# Nanobody replacements at the surface of a bacterial DUF4258 protein

Target, a bacterial DUF4258 domain-containing protein (possibly a single domain of it): MGRIDLIKIRQLVQQGRYLIKTHARKRIAERGMRESEVIQAILRGNIIEETPDAQPFPKCLIMHFLRTDEPLYVSCASDGQMVYIITVHWYDPDKWIDPWRRRR

Starting nanobody: EVQLVESGGGLVQPGGSLRLSCAASGGTSSTNLMGWFRQAPGKEREFVAAINIGSGGSAYADSVKGRFTISADNSKNTAYLQMNSLKPEDTAVYYCAKNRGNNEIDWGQGTLVTVSS

The two are predicted to dock like this:
């Protein structure tokens, strides 16, 4: 079970080796996000959750404070060759205790 | 093991100001996320502000927006909370916090802020 390597994820993303999956692309459009903000969150944010045993590939959640001081969350998986952007969302106080911790 | 040392608490009159500091040392962390939480007597600990000490991005609880400013000195692994226009409702123990990931937080020992006339 491998650890999630944010440095590698960022390298792949900077090289253009990523795919925004259909669900994430729909969320970006619905939520008024820009694709560039999602990429910025990966390049500048922090991993706040890891699921190293996720299938088919290890998965993580990256959180970044955007230009409006709003937390943005990006779920990614990687096979070491590509980064798959699975979903994106804003902070939701019904689902989060604070920007760092989910409600159980 | 991460150690967090808060300072700057005290007694202040309503409308006054205080500046809290938190220095982080030791341990290895997967995040650059530092922040402040507070706990009033008989209440749950609540989020106040957070900052990414590398990028400078920040967020605030609605109750403190416009009055509190979080900042960081990355070279010192230190976060600061400038608290202006203090109200009696801001009275609490203020805890420095550092995100450890996976719903875990490293906590400081806390510093008491009392706002009373």
């Amino acid at each position: 079970m491998g650890r999630i390597d944010l440095i590698k994820i960022r390298q792949l993303v900077q090289q253009g080796r990523y795919l925004i999956k259909t669900h994430a692309r729909k969320r970006i459009a619905e939520r008024g996000m820009r694709e560039s903000e999602v990429i910025q969150a990966i390049l500048r944010g922090n991993i706040i959750e890891e699921t190293p045993d996720a299938q088919p590939f290890p998965k993580c959640l990256i959180m970044h404070f955007l230009r409006t001081d709003e937390p943005l969350y990006v779920s990614c998986a990687s096979d070491g060759q590509m980064v798959y952007i699975i979903t994106v969302h804003w902070y939701d106080p019904d689902k989060w205790i604070d920007p760092w911790r989910r409600r159980r | 093991e991460v150690q967090l040392v808060e300072s700057g608490g005290g007694l202040v009159q309503p409308g006054g100001s205080l500046r809290l500091s938190c220095a982080a040392s030791g341990g290895t962390s997967s995040t650059n996320l530092m922040g402040w939480f507070r706990q009033a007597p008989g209440k749950e600990r609540e989020f106040v502000a957070a900052i990414n000490i590398g990028s400078g991005g920040s967020a605030y609880a609605d109750s403190v927006k416009g009055r509190f400013t979080i900042s960081a000195d990355n070279s010192k692994n230190t976060a600061y909370l400038q608290m202006n226009s203090l109200k009696p409702e801001d009275t609490a123990v203020y805890y420095c916090a550092k995100n450890r990931g996976n719903n875990e937080i490293d906590w400081g020992q806390g510093t008491l802020v009392t706002v009373s006339s």

The site ran across the target's strand residues Asn46 to Glu50 and Met63 to Phe65, bordered by helical Arg44 and a loop containing Trp100. Initially, the binder's CDR1 lay against target Asn46, CDR2 against Arg44 and Phe65, and CDR3 along the strand at Ile48. Side chains from all three loops and the framework surrounded target Trp100.

All structures and outcomes here were computed, and none was tested experimentally. Residues are numbered sequentially along each chain, not by an antibody scheme. Each design was made from the running best and compared with it.

## Around target Trp100 and the Ile48 strand

G35I with N52T was predicted to weaken binding greatly. Binder Gly35 in CDR1 had sat at the edge of target Trp100, while Asn52 in CDR2 had hydrogen-bonded to the backbone of target Arg44. The variant could not be placed reliably on the target. Crowding by isoleucine and the loss of that bond were both plausible causes.

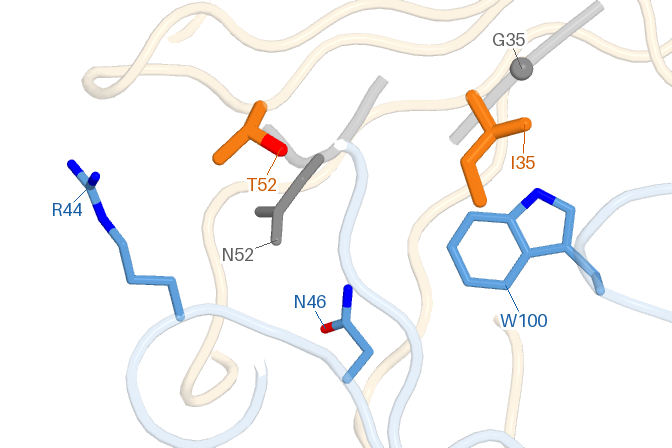
N52T and G35I near target Arg44, Asn46 and Trp100, with old side chains gray, new ones orange and target residues blue. Throughout, dashed lines are the polar contacts of just the one model drawn; the discussion ignores those that don't recur across predictions.

E104V left predicted binding essentially unchanged and was not kept. Neither glutamate nor valine at this CDR3 position made lasting contact with the target. Nearby, binder Asn102 gained packing against target Glu50, while binder Asn103 lost its contacts with target Arg101 and Arg102.

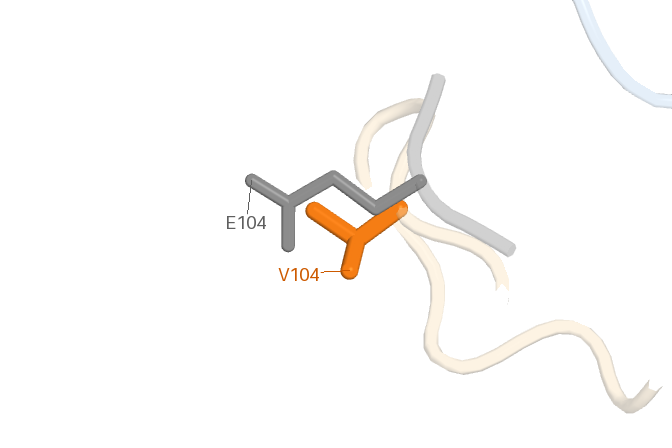
E104V, with no target residue close enough to be drawn.

The design carrying G57W and I105L was much less likely to bind, by the model. Binder Gly57 in CDR2 had grazed target Phe65, and Ile105 in CDR3 had rested against target Trp100 and Arg101. No dependable pose emerged. Tryptophan may have been too bulky, or leucine's different branching may have spoiled the fit.

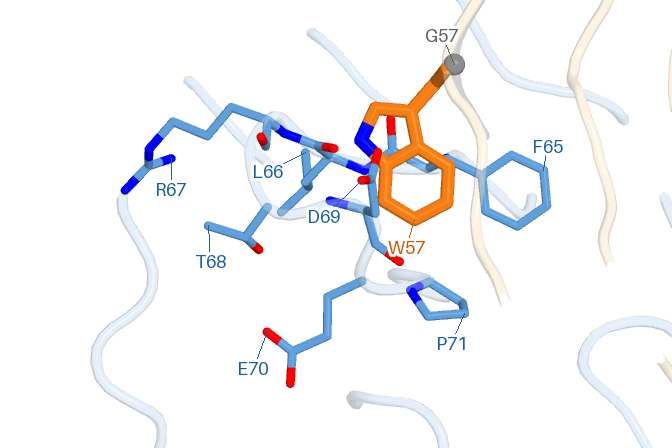
G57W laid onto the earlier design's pose, beside target residues Phe65 to Pro71.

I51L and N102G together were computed to be unfavorable. Binder position 51 in CDR2 only brushed target Phe65 with either side chain. Binder Asn102 had paired its backbone with that of target Ile48 and hydrogen-bonded to the backbone of Glu50, whereas glycine made only glancing contact. Binder Asn103 took over the pairing but let go of target Arg101 and Arg102. A looser CDR3 was a possible explanation.

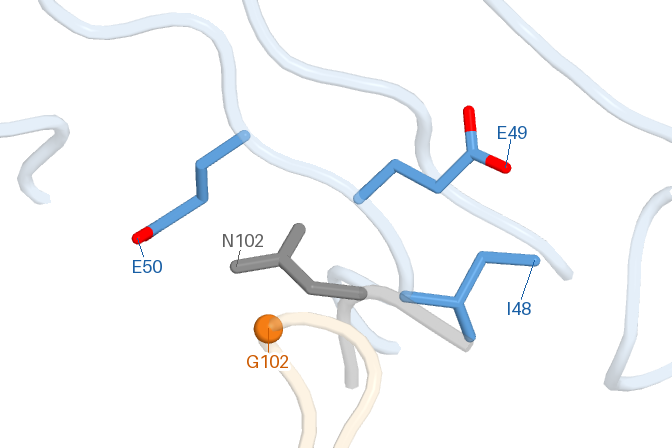
N102G beside target Ile48, Glu49 and Glu50.

G54V with N99Y was predicted to strengthen binding, and this design became the running best. Binder position 54 in CDR2 stayed clear of the target. In CDR3, Asn99 had simply leaned on target Trp100, but Tyr99 packed against both Ile48 and Trp100 and hydrogen-bonded to their backbones. A ring tipped with a hydroxyl suits such a mix of nonpolar side chains and exposed backbone, making tyrosine the likelier contributor, though it was not tested alone. Binder Asn52 meanwhile traded its bond to target Arg44 for packing on Phe65.

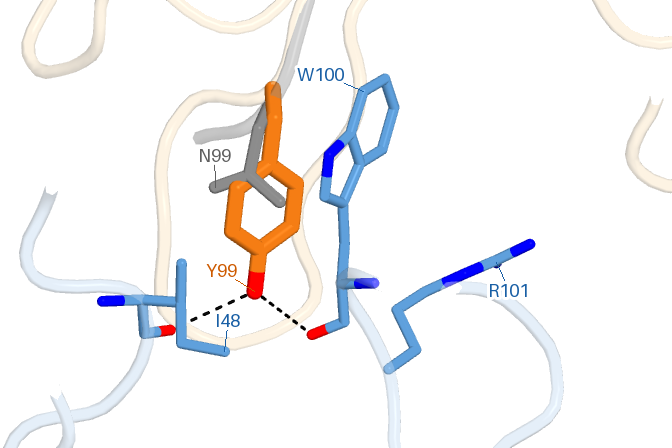
N99Y with target Ile48, Trp100 and Arg101.

## The target face from Arg44 to Phe65

L33I alone was computed to be strongly unfavorable. Binder Leu33 in CDR1 had fitted among target Asn46, Met63 and Trp100, and with isoleucine the model found no convincing complex. The two residues are equal in size and similarly hydrophobic, so shape probably mattered: isoleucine branches closer to the backbone.

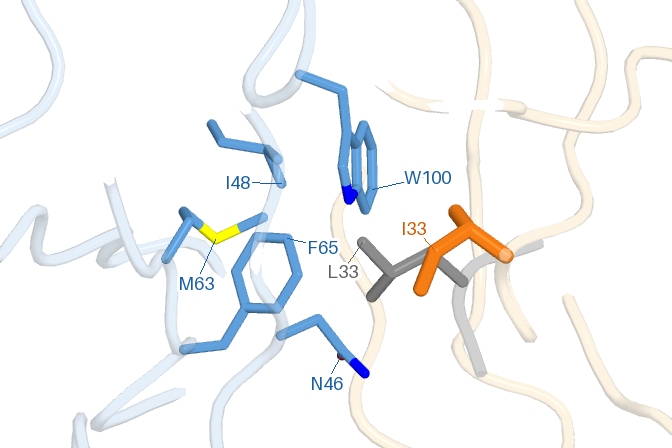
L33I among target Asn46, Ile48, Met63, Phe65 and Trp100.

Combining G57R and S58A in CDR2 made binding far less likely, by the model. Binder Arg57 reached further than glycine and hydrogen-bonded to the backbone of target Phe65, but it also lay against target Arg67, bringing positive charges together. Binder Ala58 could not keep serine's hydrogen bond to target Asp69. Packing on target Asn46, Phe65 and Pro71 was lost elsewhere, suggesting a wider disturbance.

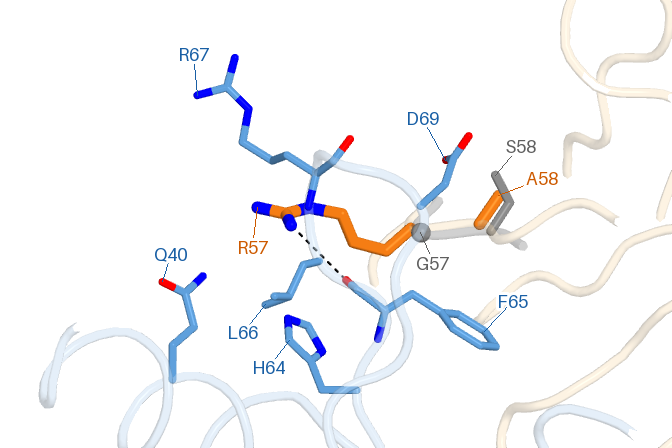
G57R and S58A near target Phe65, Leu66, Arg67 and Asp69.

The single replacement S55T was computed to be favorable and was carried forward. Binder Ser55 in CDR2 had scarcely reached target Arg44, whereas threonine packed against it. The added methyl group probably supplied nonpolar contact with the arginine's long side chain, while the position kept its hydroxyl.

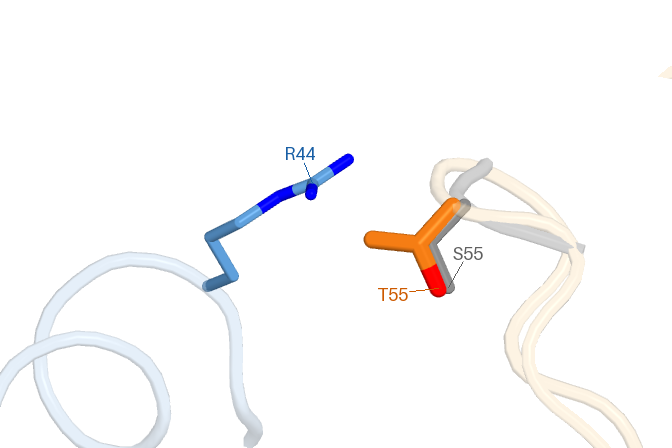
S55T beside target Arg44.

A large weakening of binding was predicted for G35A with S58H. Binder Ala35 now pressed on target Trp100. Binder His58 gave up serine's bond to target Asp69 and engaged Leu66 and Arg67 instead. Elsewhere, binder Asn32, Asn52 and Ala97 lost their holds on target Asn46, Phe65 and Trp100, respectively. The new contacts may have come at the price of displacing established ones.

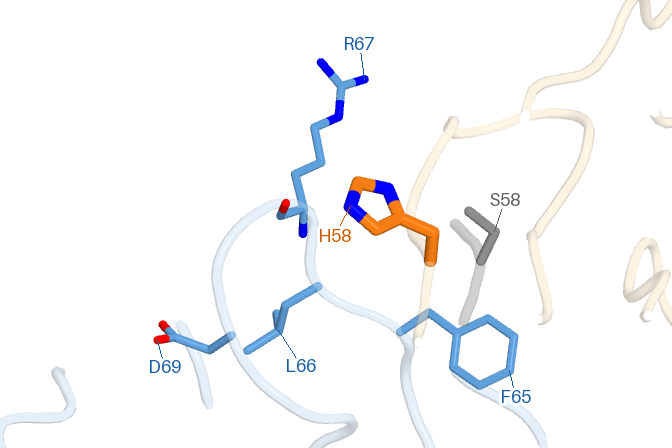
S58H with target Phe65, Leu66, Arg67 and Asp69.

T31A with A59G was also computed to be highly unfavorable. Both replacements shortened a contacting residue. In binder CDR1, Ala31 no longer reached target Asn46 as threonine had, and in CDR2, Gly59 lost alanine's packing on target Phe65 and Pro71. Binder Leu33 also slipped off target Met63. Even small side chains appeared to help seat these loops, although their separate effects were unresolved.

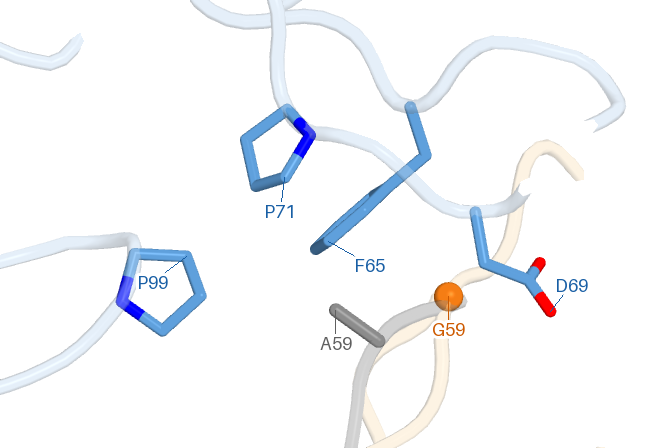
A59G near target Phe65, Asp69, Pro71 and Pro99.

L33S and A50V together were predicted to weaken binding sharply. Binder Leu33 and the CDR2 residue Ala50 had both touched target Trp100, and the variant had no trustworthy pose. Serine removed nonpolar bulk from one side of the ring, and valine may have crowded another.

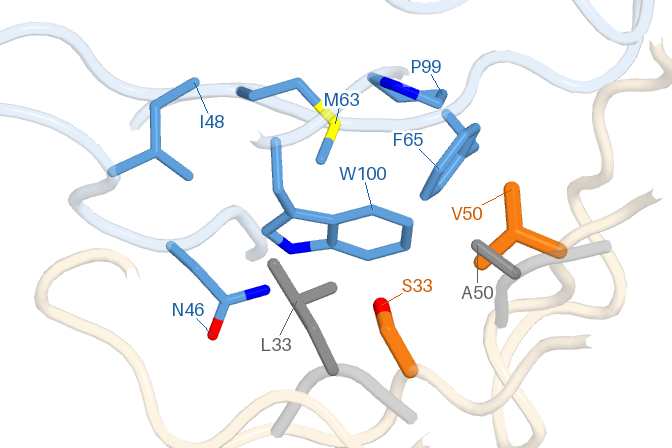
L33S and A50V near target Asn46, Met63, Phe65 and Trp100.

With L33V alone, the nanobody was much less likely to bind, by the model, and again could not be positioned reliably. Valine is hydrophobic but shorter than leucine, and it branches early like isoleucine. Spanning target Asn46, Met63 and Trp100 seemed to need leucine's particular reach and shape.

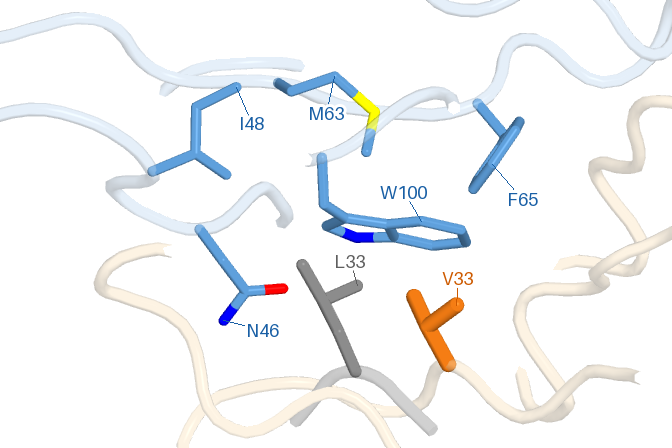
L33V among target Asn46, Ile48, Met63, Phe65 and Trp100.

## The target's Thr68–Asp69 loop and the neighboring strands

N52D with S58D was predicted to strengthen binding and became the running best. Binder Asp52 kept asparagine's packing on target Phe65 and added a hydrogen bond to Asn46. Where binder Ser58 had bonded to target Asp69, Asp58 paired with that residue through the backbone and both packed against and hydrogen-bonded to Thr68. Carboxylates are good acceptors for amide and hydroxyl donors, which may explain the gain, but neither replacement was isolated. Binder Ala59 lost contact with target Pro71.

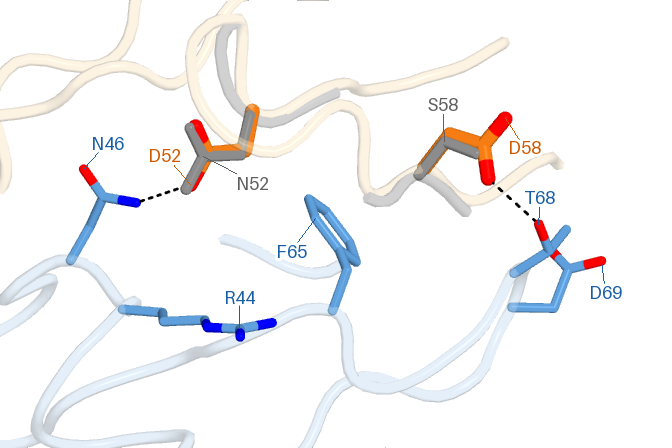
S58D and N52D with target Arg44, Asn46, Phe65, Thr68 and Asp69.

D58T with the reversion Y99N was computed to be unfavorable. Binder Thr58 lost aspartate's grip on target Thr68 and Asp69. Binder Asn99 still touched target Trp100 but lacked tyrosine's backbone hydrogen bonds and its packing on Ile48. This was consistent with the earlier gains, without showing which loss mattered more.

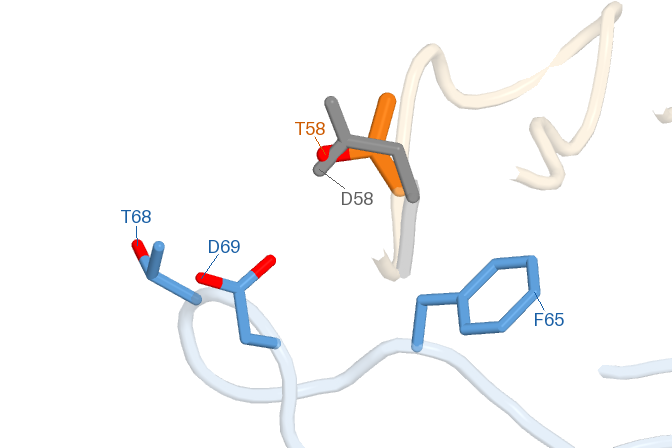
D58T near target Phe65, Thr68 and Asp69.

Binding was predicted to weaken markedly with T31S and N102L. Binder Ser31 still met target Asn46, as threonine had. Binder Leu102 lay against target Glu50 but lost asparagine's hydrogen bonds to the Ile48 and Glu50 backbone. Binder Asp58 also left target Thr68, and Tyr99 lost its bond to target Trp100. As with glycine at position 102, weaker anchoring to the strand was a plausible cause.

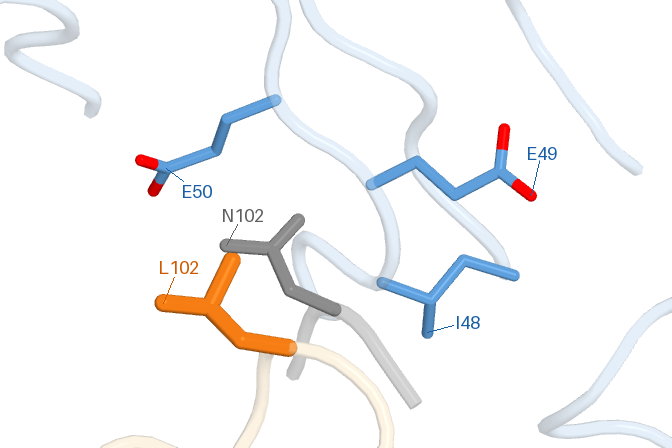
N102L beside target Ile48, Glu49 and Glu50.

L33S, now on its own, was computed to be very unfavorable. Binder Ser33 touched and hydrogen-bonded to target Trp100, but leucine's contacts with Asn46 and Met63 were gone. Binder Asp52 and Ala97 also lost packing on target Phe65 and Trp100, respectively. The new polar bond apparently could not make up for a well-fitted hydrophobic side chain.

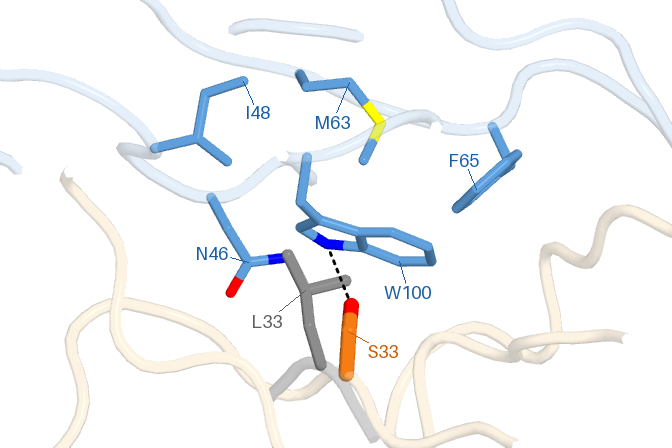
L33S among target Asn46, Ile48, Met63, Phe65 and Trp100.

The design with G57K and A97S was far less likely to bind, by the model. Binder Lys57 packed on target Phe65, which glycine had only skimmed, and Ser97 in CDR3 retained alanine's contact with target Trp100. However, binder Asp58 and Tyr60 lost packing on target Thr68, and the salt bridge from binder Lys65 to target Asp69 broke. Like tryptophan and arginine, lysine may have been too large for position 57, though each came with another replacement.

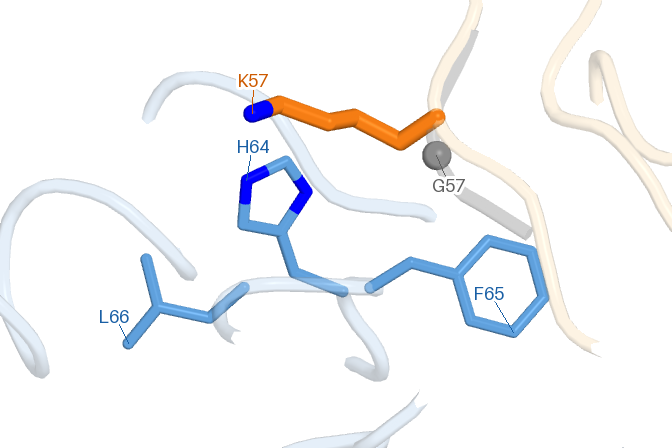
G57K beside target His64, Phe65 and Leu66.

## The interface as a whole

The overall best design carried N52D, G54V, S55T, S58D and N99Y. It had a confidently modelled interface and was predicted to bind much more strongly than the starting nanobody.

Final sequence: EVQLVESGGGLVQPGGSLRLSCAASGGTSSTNLMGWFRQAPGKEREFVAAIDIVTGGDAYADSVKGRFTISADNSKNTAYLQMNSLKPEDTAVYYCAKYRGNNEIDWGQGTLVTVSS

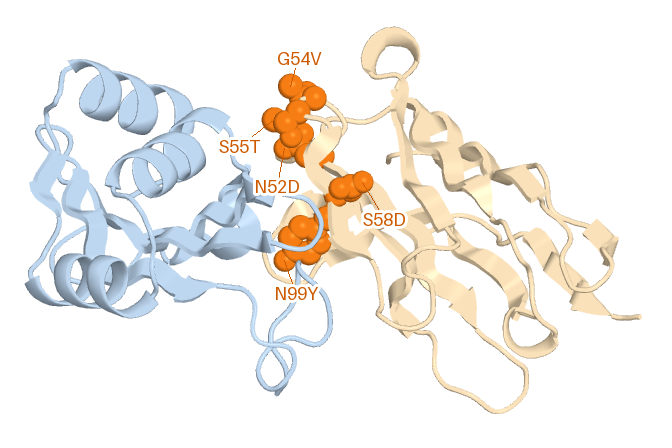
The whole final complex, with the target pale blue, the binder pale orange and side chains that differ from the start shown as orange spheres.

The predictions favored a close, largely nonpolar fit around target Trp100. Binder Leu33 had the clearest support, since isoleucine, valine and serine were each strongly unfavorable alone. Binder Phe37, Ala50, Ala97 and Ile105 also surrounded the ring. Tyr99 offered both aromatic packing and a hydroxyl within reach of the target backbone.

Around that center, the model favored short polar residues in the binder: Thr55 against target Arg44, Asp52 and Thr31 at target Asn46, Asp58 at target Thr68 and Asp69, and Asn102 along the target's Ile48 strand. Among these, only the benefit of Thr55 was isolated.

The predictions argued against reshaping binder Leu33 and, less directly because the replacements were paired, against enlarging binder Gly35 or Gly57, trimming Ala59, placing positive charge beside target Arg67, or giving up the hydrogen bonds of binder Asp58 and Asn102. New contacts were a poor guide on their own, as several designs gained them while losing established ones and were predicted to bind far more weakly.